Tuning a nanobody against a bacterial Fe-S cluster assembly protein

The target is a bacterial SUF system NifU family Fe-S cluster assembly protein: MSTGMDDLYREVILDHHRRPRGSSALAHPDAEAAGKNPSCGDELTLQLACDGDRIREAGVVTRGCAIATASGSILAELVVGRTLDEARRLADAFRAVLHDPEGELPDDLAPGDLDALLGVRRFPMRVKCAVLPWITLNEAVAARTEGRVAAETTTEA

The starting nanobody, numbered sequentially along its chain: QVQLQESGGGLVQAGGSLRLSCAASGNIRSIFFMGWYRQAPGKERELVAGILRSGLRLYADSVKGRFTISRDNAKNTVYLQMNSLKPEDTAVYYCAVFKRSSRSTESPPDYWGQGTQVTVSS

A model of the two together, with the target as the first chain:
């Protein structure tokens, strides 16, 4: 019996689930999007408050499974202080790695606790839960860049 | 590669305190977890305490409230302060490191220290 890497990653996920970061709506959002995962009914609203192109505050309000909640919490923690473009690149890297069984998140992106979620790629249904906040982030960033107010996206085609 | 240099350990009476240190060098950017396992005679190694890169601290239930783990990032060193020591804390204590890994789900730690004996007499 040993406490191994998967036990440590599980503890990270549990911490984010029990104490979600950024779990309240923002008073004065500058960008916002809604995301849905029709396969399991997960829904979330993602809001950003920005200082120019830099994210000052993130709010991710989730109604869904533990993985979606933890993923939103990790997102909220990781994107504060980044530019919109840096946040988009992190989201793109995460989405890509979930489809690459041999892949790793680049260390120079400072992925933090996002590594704890890579185990979900063994379970296709959980991949959608993990990715939902991140596709929603990309939509919020795109909408702000284009001057649109609110956006909606889905894990389904 | 990561090299671990640990110090501390020794013989103390029950109720006493010891402080273990473990300094990491080499490819320290790869470190995801750093902490201590212990092995008592006839038993398997077990996690005692550790710190993840994120700062999340973990403790075995048997040491909560008595042991405190801390990190000095400038020295790449973790410390285990062991207070209120009991005879059942007697073991060899090993500094251990997990590297950042996206594929490992069941691996033991990637690097181990030499181990230091902690003996708590009644």

All structures and binding outcomes here are computed predictions, not measurements.

1. How is the nanobody expected to fare with F33N, K99N and D110E? Its Phe33, in CDR1, rests against the target's Leu8; in CDR3, Lys99 grazes the target's Met5 and Asp110 has no steady partner. Binding is likely much impaired, so the starting design stays. No reliable pose emerges, and polar asparagine may be a poor neighbor for leucine.

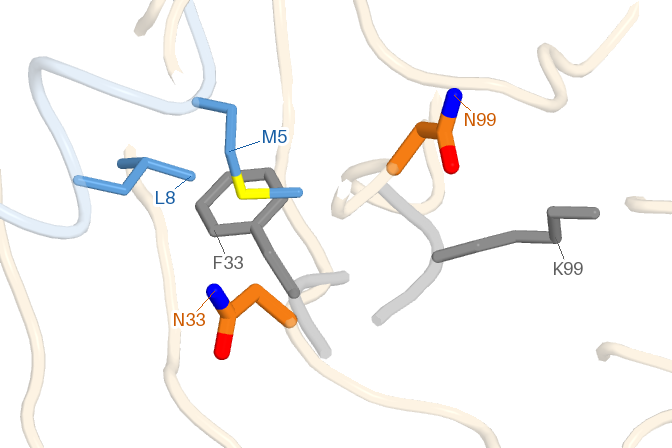
F33N and K99N overlaid on the earlier pose near Met5 and Leu8, with old side chains gray, new ones orange and target residues blue. Each close-up shows one of several predicted models, with close polar atoms joined by dashes; some don't hold up in repeat predictions, and the text doesn't count them.

2. Is predicted binding diminished by L52W, F98M and S107R? Leu52 in CDR2 brushes the target's Leu8 and Val12. In CDR3, Phe98 lies against target residues Gly4, Met5 and Leu8, and Ser107 skims Gly4 and Met5. Yes, greatly diminished. The complex is uncertain, but flexible methionine might cover this helical surface less well than a flat ring.

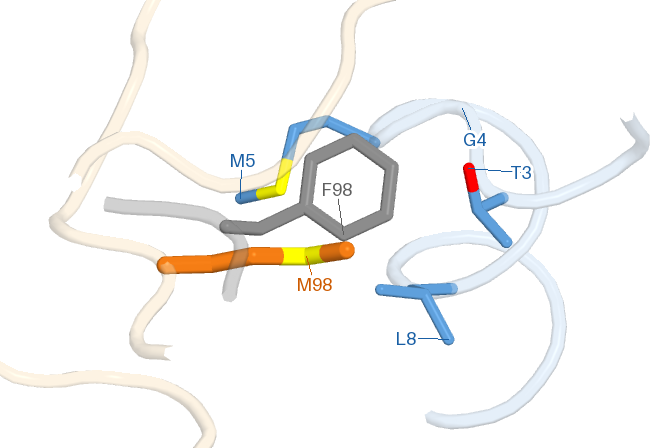
F98M with the target's Thr3, Gly4, Met5 and Leu8.

3. Would F33H and S101R change predicted binding? Phe33 contacts the target's Leu8, while Ser101 in CDR3 hydrogen-bonds through its backbone to the target's Tyr9. Yes, it is weaker, with no dependable pose. Histidine keeps a ring but adds polarity, which may suit Leu8 poorly.

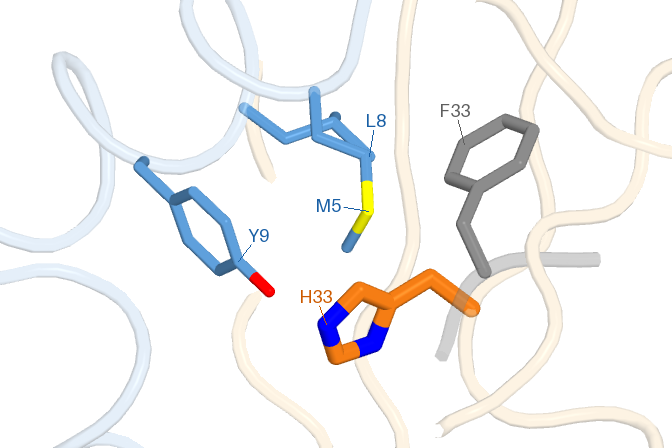
F33H with the target's Met5, Leu8 and Tyr9.

4. Would S54Y, S101V and E106N be worth keeping? Ser54 in CDR2 and Glu106 in CDR3 lightly touch the target's Asp113 and Asp6, respectively, and Ser101 bonds to its Tyr9. No, predicted binding declines sharply. Without a trustworthy pose, the contacts cannot explain why.

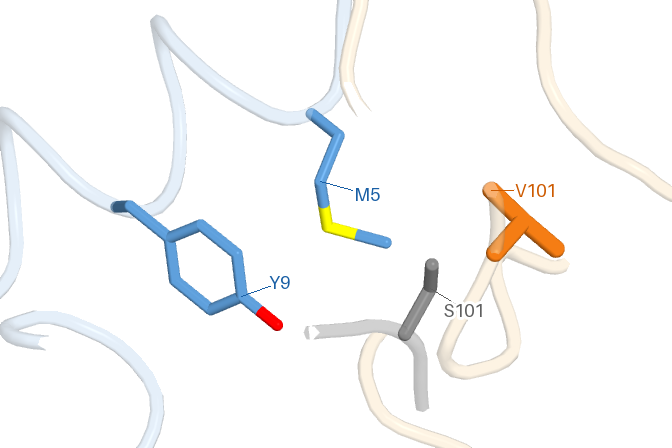
S101V overlaid on the earlier pose near the target's Met5 and Tyr9.

5. Any binding penalty from L56V, S101F and R103F? Besides Ser101, these replace Leu56 in CDR2, which leans on the target's Val12 and Asp15, and Arg103 in CDR3, which forms a salt bridge with the target's Glu102. Yes, a heavy one is predicted. The placement is unclear, though shortening the leucine and removing a positive charge beside acidic residues could both contribute.

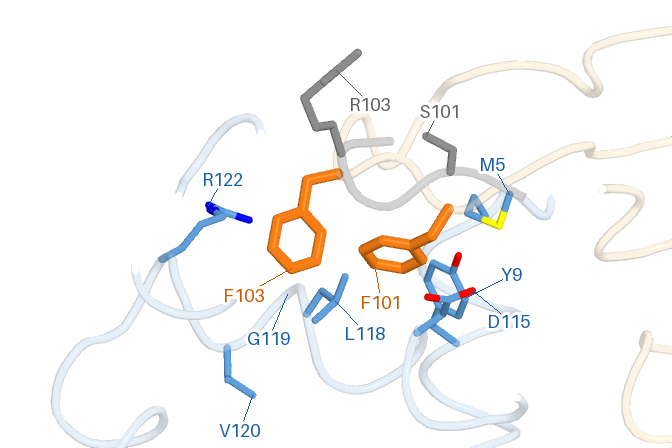
R103F and S101F with target residues including Tyr9, Asp115 and Arg122.

6. How should R29Y and F32H compare with the best design so far? In CDR1, Arg29 just reaches the target's Asp107, and Phe32 nestles against its Met5, Leu8 and Tyr9. Binding is likely far poorer, and the model settles on no pose. That largely hydrophobic patch plausibly prefers phenylalanine to a smaller, polar ring.

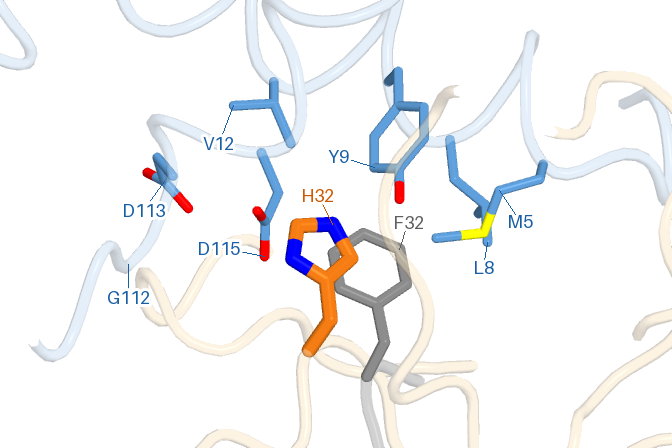
F32H with target residues including Met5, Leu8 and Tyr9.

7. Does expected binding fall with F98I, S101F and R103N? Phe98 covers the target's Gly4, Met5 and Leu8, while Ser101 and Arg103 engage its Tyr9 and Glu102. Yes, steeply, leaving no credible pose. Isoleucine is hydrophobic but lacks the ring's broad face, and asparagine cannot form a salt bridge; either could matter.

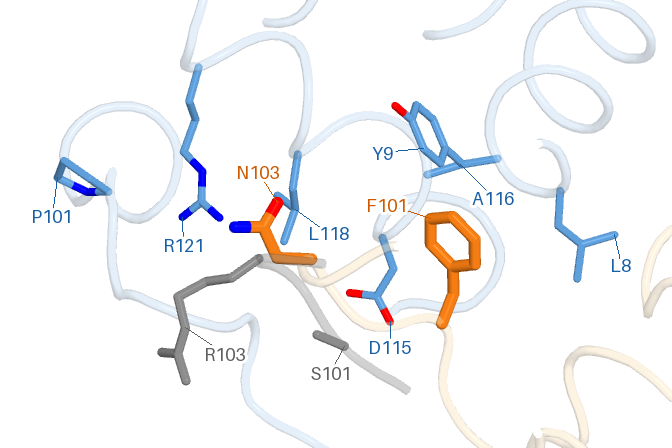
R103N and S101F with target residues including Tyr9, Asp115 and Arg121.

8. Would the nanobody bind differently with F32W, F33W and R100N? Both phenylalanines meet the target's Leu8. Arg100 in CDR3 makes a salt bridge with the target's Asp115 and a hydrogen bond to the backbone of its Leu105. Yes, far more weakly in the prediction. With the pose unresolved, crowding by tryptophan and the missing charge are only suspects.

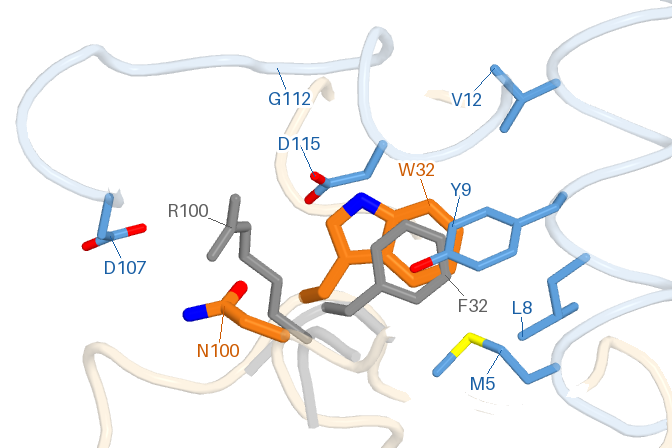
R100N and F32W overlaid on the earlier pose near target residues including Leu8, Asp107 and Asp115.

9. Are L58V, R103P and S107T worth adopting? Leu58 in CDR2 sits against the target's Glu11, Arg103 pairs with its Glu102, and Ser107 grazes its Gly4 and Met5. No, computed binding declines. The pose shifts: Val58 only brushes the target's Leu8, Pro103 rests on its Glu104, and Thr107 has no steady contact. The binder's Ser30 gains a hydrogen bond to the target's Asp107, but that apparently fails to offset losses that include the salt bridge and the bond to Tyr9.

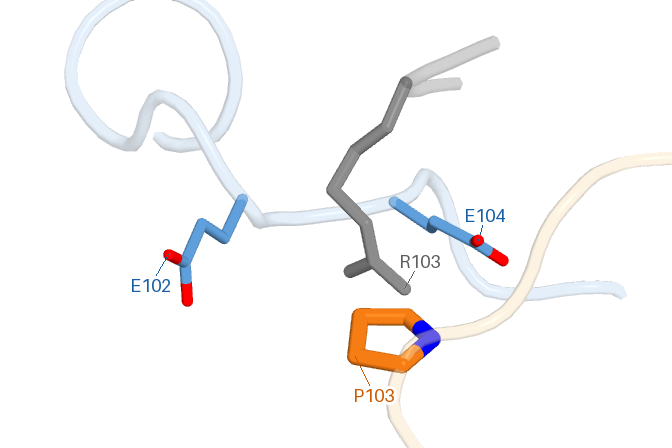
R103P with the target's Glu102 and Glu104, the old binder overlaid on the new pose.

10. Is there a cost to F33L, R100S and S101F? The original residues contact the target's Leu8, Asp115 and Tyr9, respectively. Yes, a large predicted cost, with no convincing pose. Serine has neither arginine's reach nor its charge, which may matter beside the target's aspartate.

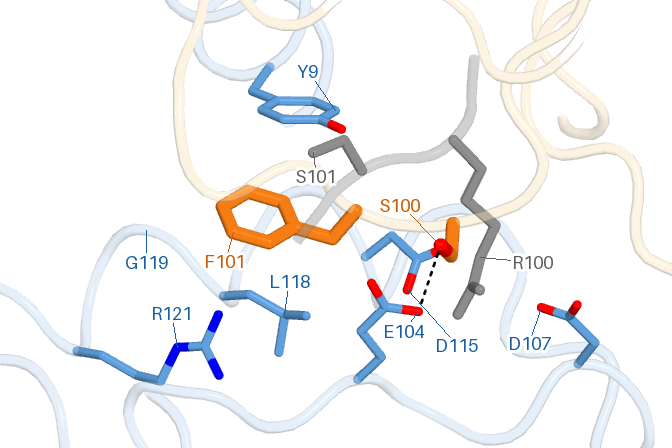
R100S and S101F with target residues including Tyr9, Asp107 and Asp115.

11. What is expected from F98W, S101I and T105Y? Phe98 lies on the target's first helix, Ser101 bonds to its Tyr9, and Thr105 in CDR3 shares a backbone-to-backbone hydrogen bond with its Asp6. Binding is likely much worse. No firm pose forms; tryptophan might fit poorly at 98, but all three side chains grow, so the cause stays open.

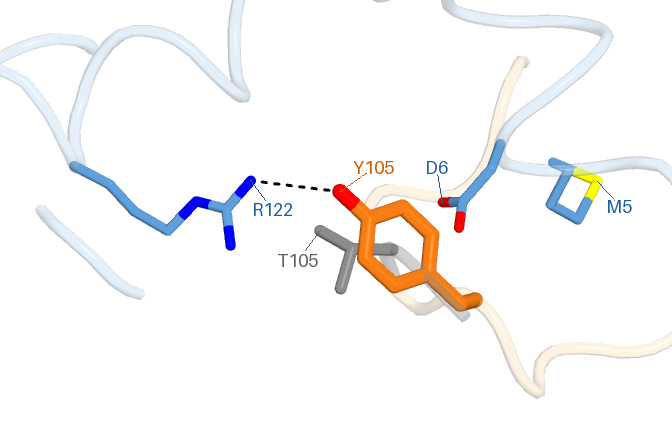
T105Y with the target's Met5, Asp6 and Arg122.

12. Do F33Y and F98M diminish modelled binding? Both original rings press on the target's Leu8, and Phe98 also on its Gly4 and Met5. Yes, severely, and the arrangement is uncertain. F98M also appeared in step 2, which casts suspicion on it without clearing tyrosine's added hydroxyl.

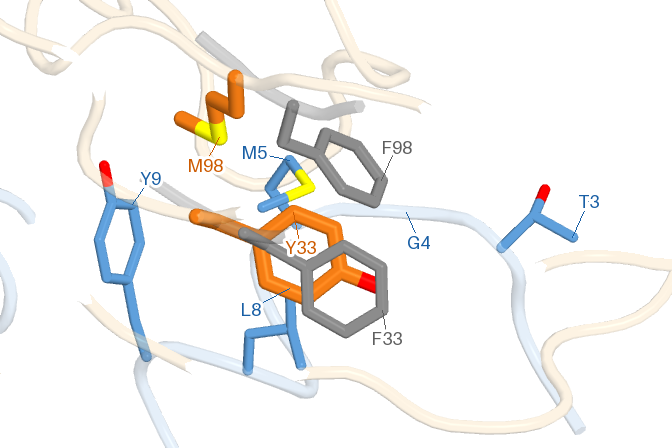
F98M and F33Y with target residues including Gly4, Met5 and Leu8.

13. Would R29M and F33P make a difference? Arg29 is in slight contact with the target's Asp107, and Phe33 with its Leu8 more closely. Yes, predicted binding is far weaker, with no reliable pose. Proline removes the aromatic ring and constrains the backbone, so it may distort CDR1.

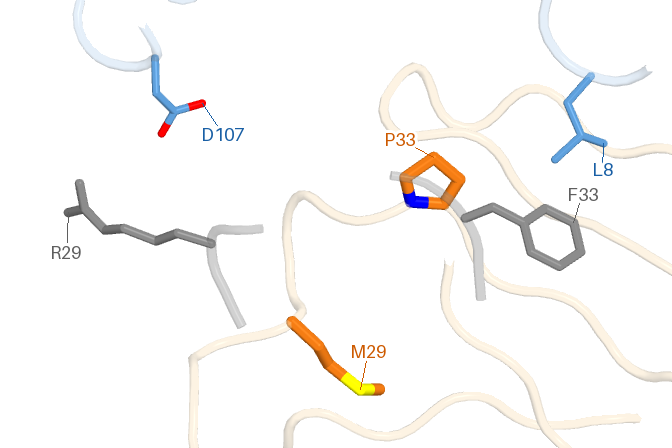
F33P and R29M overlaid on the earlier pose near the target's Leu8 and Asp107.

14. Would S101Y, S102T and D110E earn a place? Ser101 bonds to the target's Tyr9. Ser102 lies against the target's Glu104 and hydrogen-bonds with its Gly103 and Arg121, while Asp110 has no steady contact. Yes, predicted binding improves, and all three carry forward. Tyr101 only grazes Tyr9 and Thr102 keeps just the Glu104 contact, but Glu110 now touches and hydrogen-bonds to the target's Thr3. The binder's Ser30 also bonds to the target's Asp107. Glutamate's extra reach may help, although D110E did not rescue step 1. Position 101 can evidently hold a large residue.

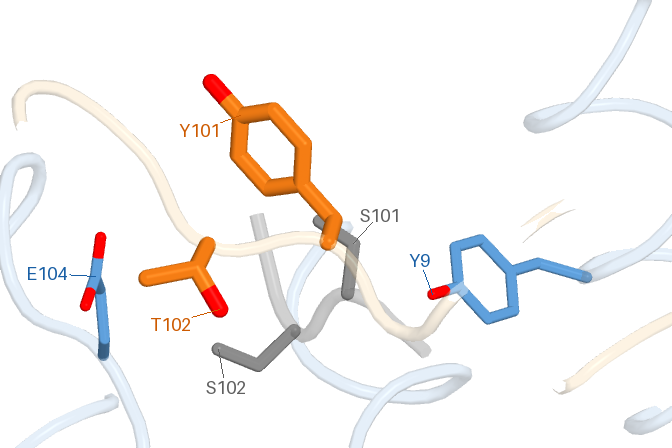
S102T and S101Y with the target's Tyr9 and Glu104, the old binder overlaid on the new pose.

15. Any penalty from adding R103K and P109L? Arg103 now rests on the target's Glu102 and Glu104, bonding to the latter through its backbone, and Pro109 in CDR3 brushes the target's Met5. None; the prediction is a gain, making this the best design so far. Lys103 only skims Glu104, and Leu109 still just brushes Met5, so local contacts explain little. The pose shifts, however: the framework's Tyr37 hydrogen-bonds to the target's Gly4 backbone and its Leu47 meets the target's Glu11, while the Ser30 bond is among the contacts lost. Removing proline may let the loop settle differently.

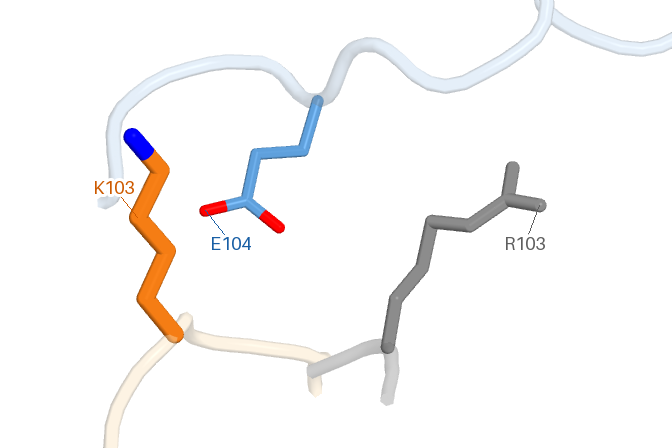
R103K with the target's Glu104, the old binder overlaid on the new pose.

16. How are K103H and E110I expected to compare? Lys103 lightly touches the target's Glu104, while Glu110 lies against its Ser2 and Met5 and hydrogen-bonds to the Met5 backbone. Binding is likely far worse, and neither is kept. His103 hydrogen-bonds with the target's Glu102 and Glu104, but Ile110 only grazes Met5, and a shift in pose undoes the new framework contacts. Glutamate suits the exposed backbone NH groups at the start of a helix, whereas isoleucine's side chain cannot bond to them, which may explain the drop.

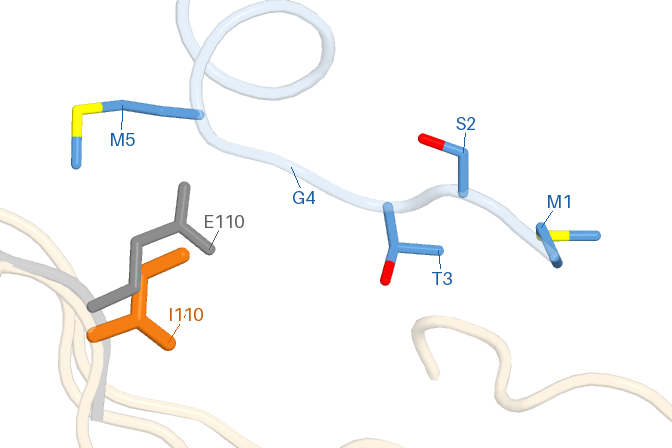
E110I with the target's Met1 through Met5.

The best design overall comes from step 15 and carries S101Y, S102T, R103K, P109L and D110E. It has a confidently modelled interface and is predicted to bind far better than the starting nanobody.

Its sequence: QVQLQESGGGLVQAGGSLRLSCAASGNIRSIFFMGWYRQAPGKERELVAGILRSGLRLYADSVKGRFTISRDNAKNTVYLQMNSLKPEDTAVYYCAVFKRYTKSTESPLEYWGQGTQVTVSS

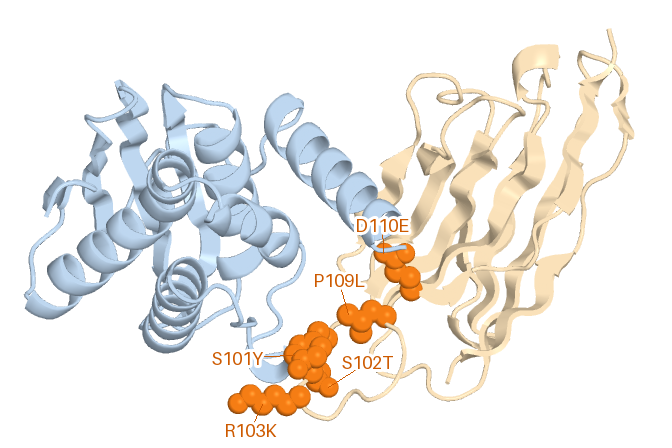
The final complex, with the target pale blue, the binder pale orange and the substituted side chains as orange spheres.

So what does this target want? The predictions favor phenylalanines at binder positions 32, 33 and 98, covering the helical patch around the target's Met5 and Leu8. Leucines at binder positions 47, 56 and 58 follow that helix along Glu11, Val12 and Asp15. They also favor positive charge facing the target's Asp107 and Asp115, supplied by Arg53 and Arg100, and hydrogen-bonding side chains at the start of the helix, supplied by Tyr37 and Glu110.

CDR3 positions 101 to 103 and 109 accommodate change, with tyrosine, threonine, lysine and leucine the favored combination. The predictions argue against replacing the three phenylalanines, even with other aromatics, neutralizing Arg100, or making position 110 hydrophobic. Because every substitution came with others, these preferences are inferences from combinations.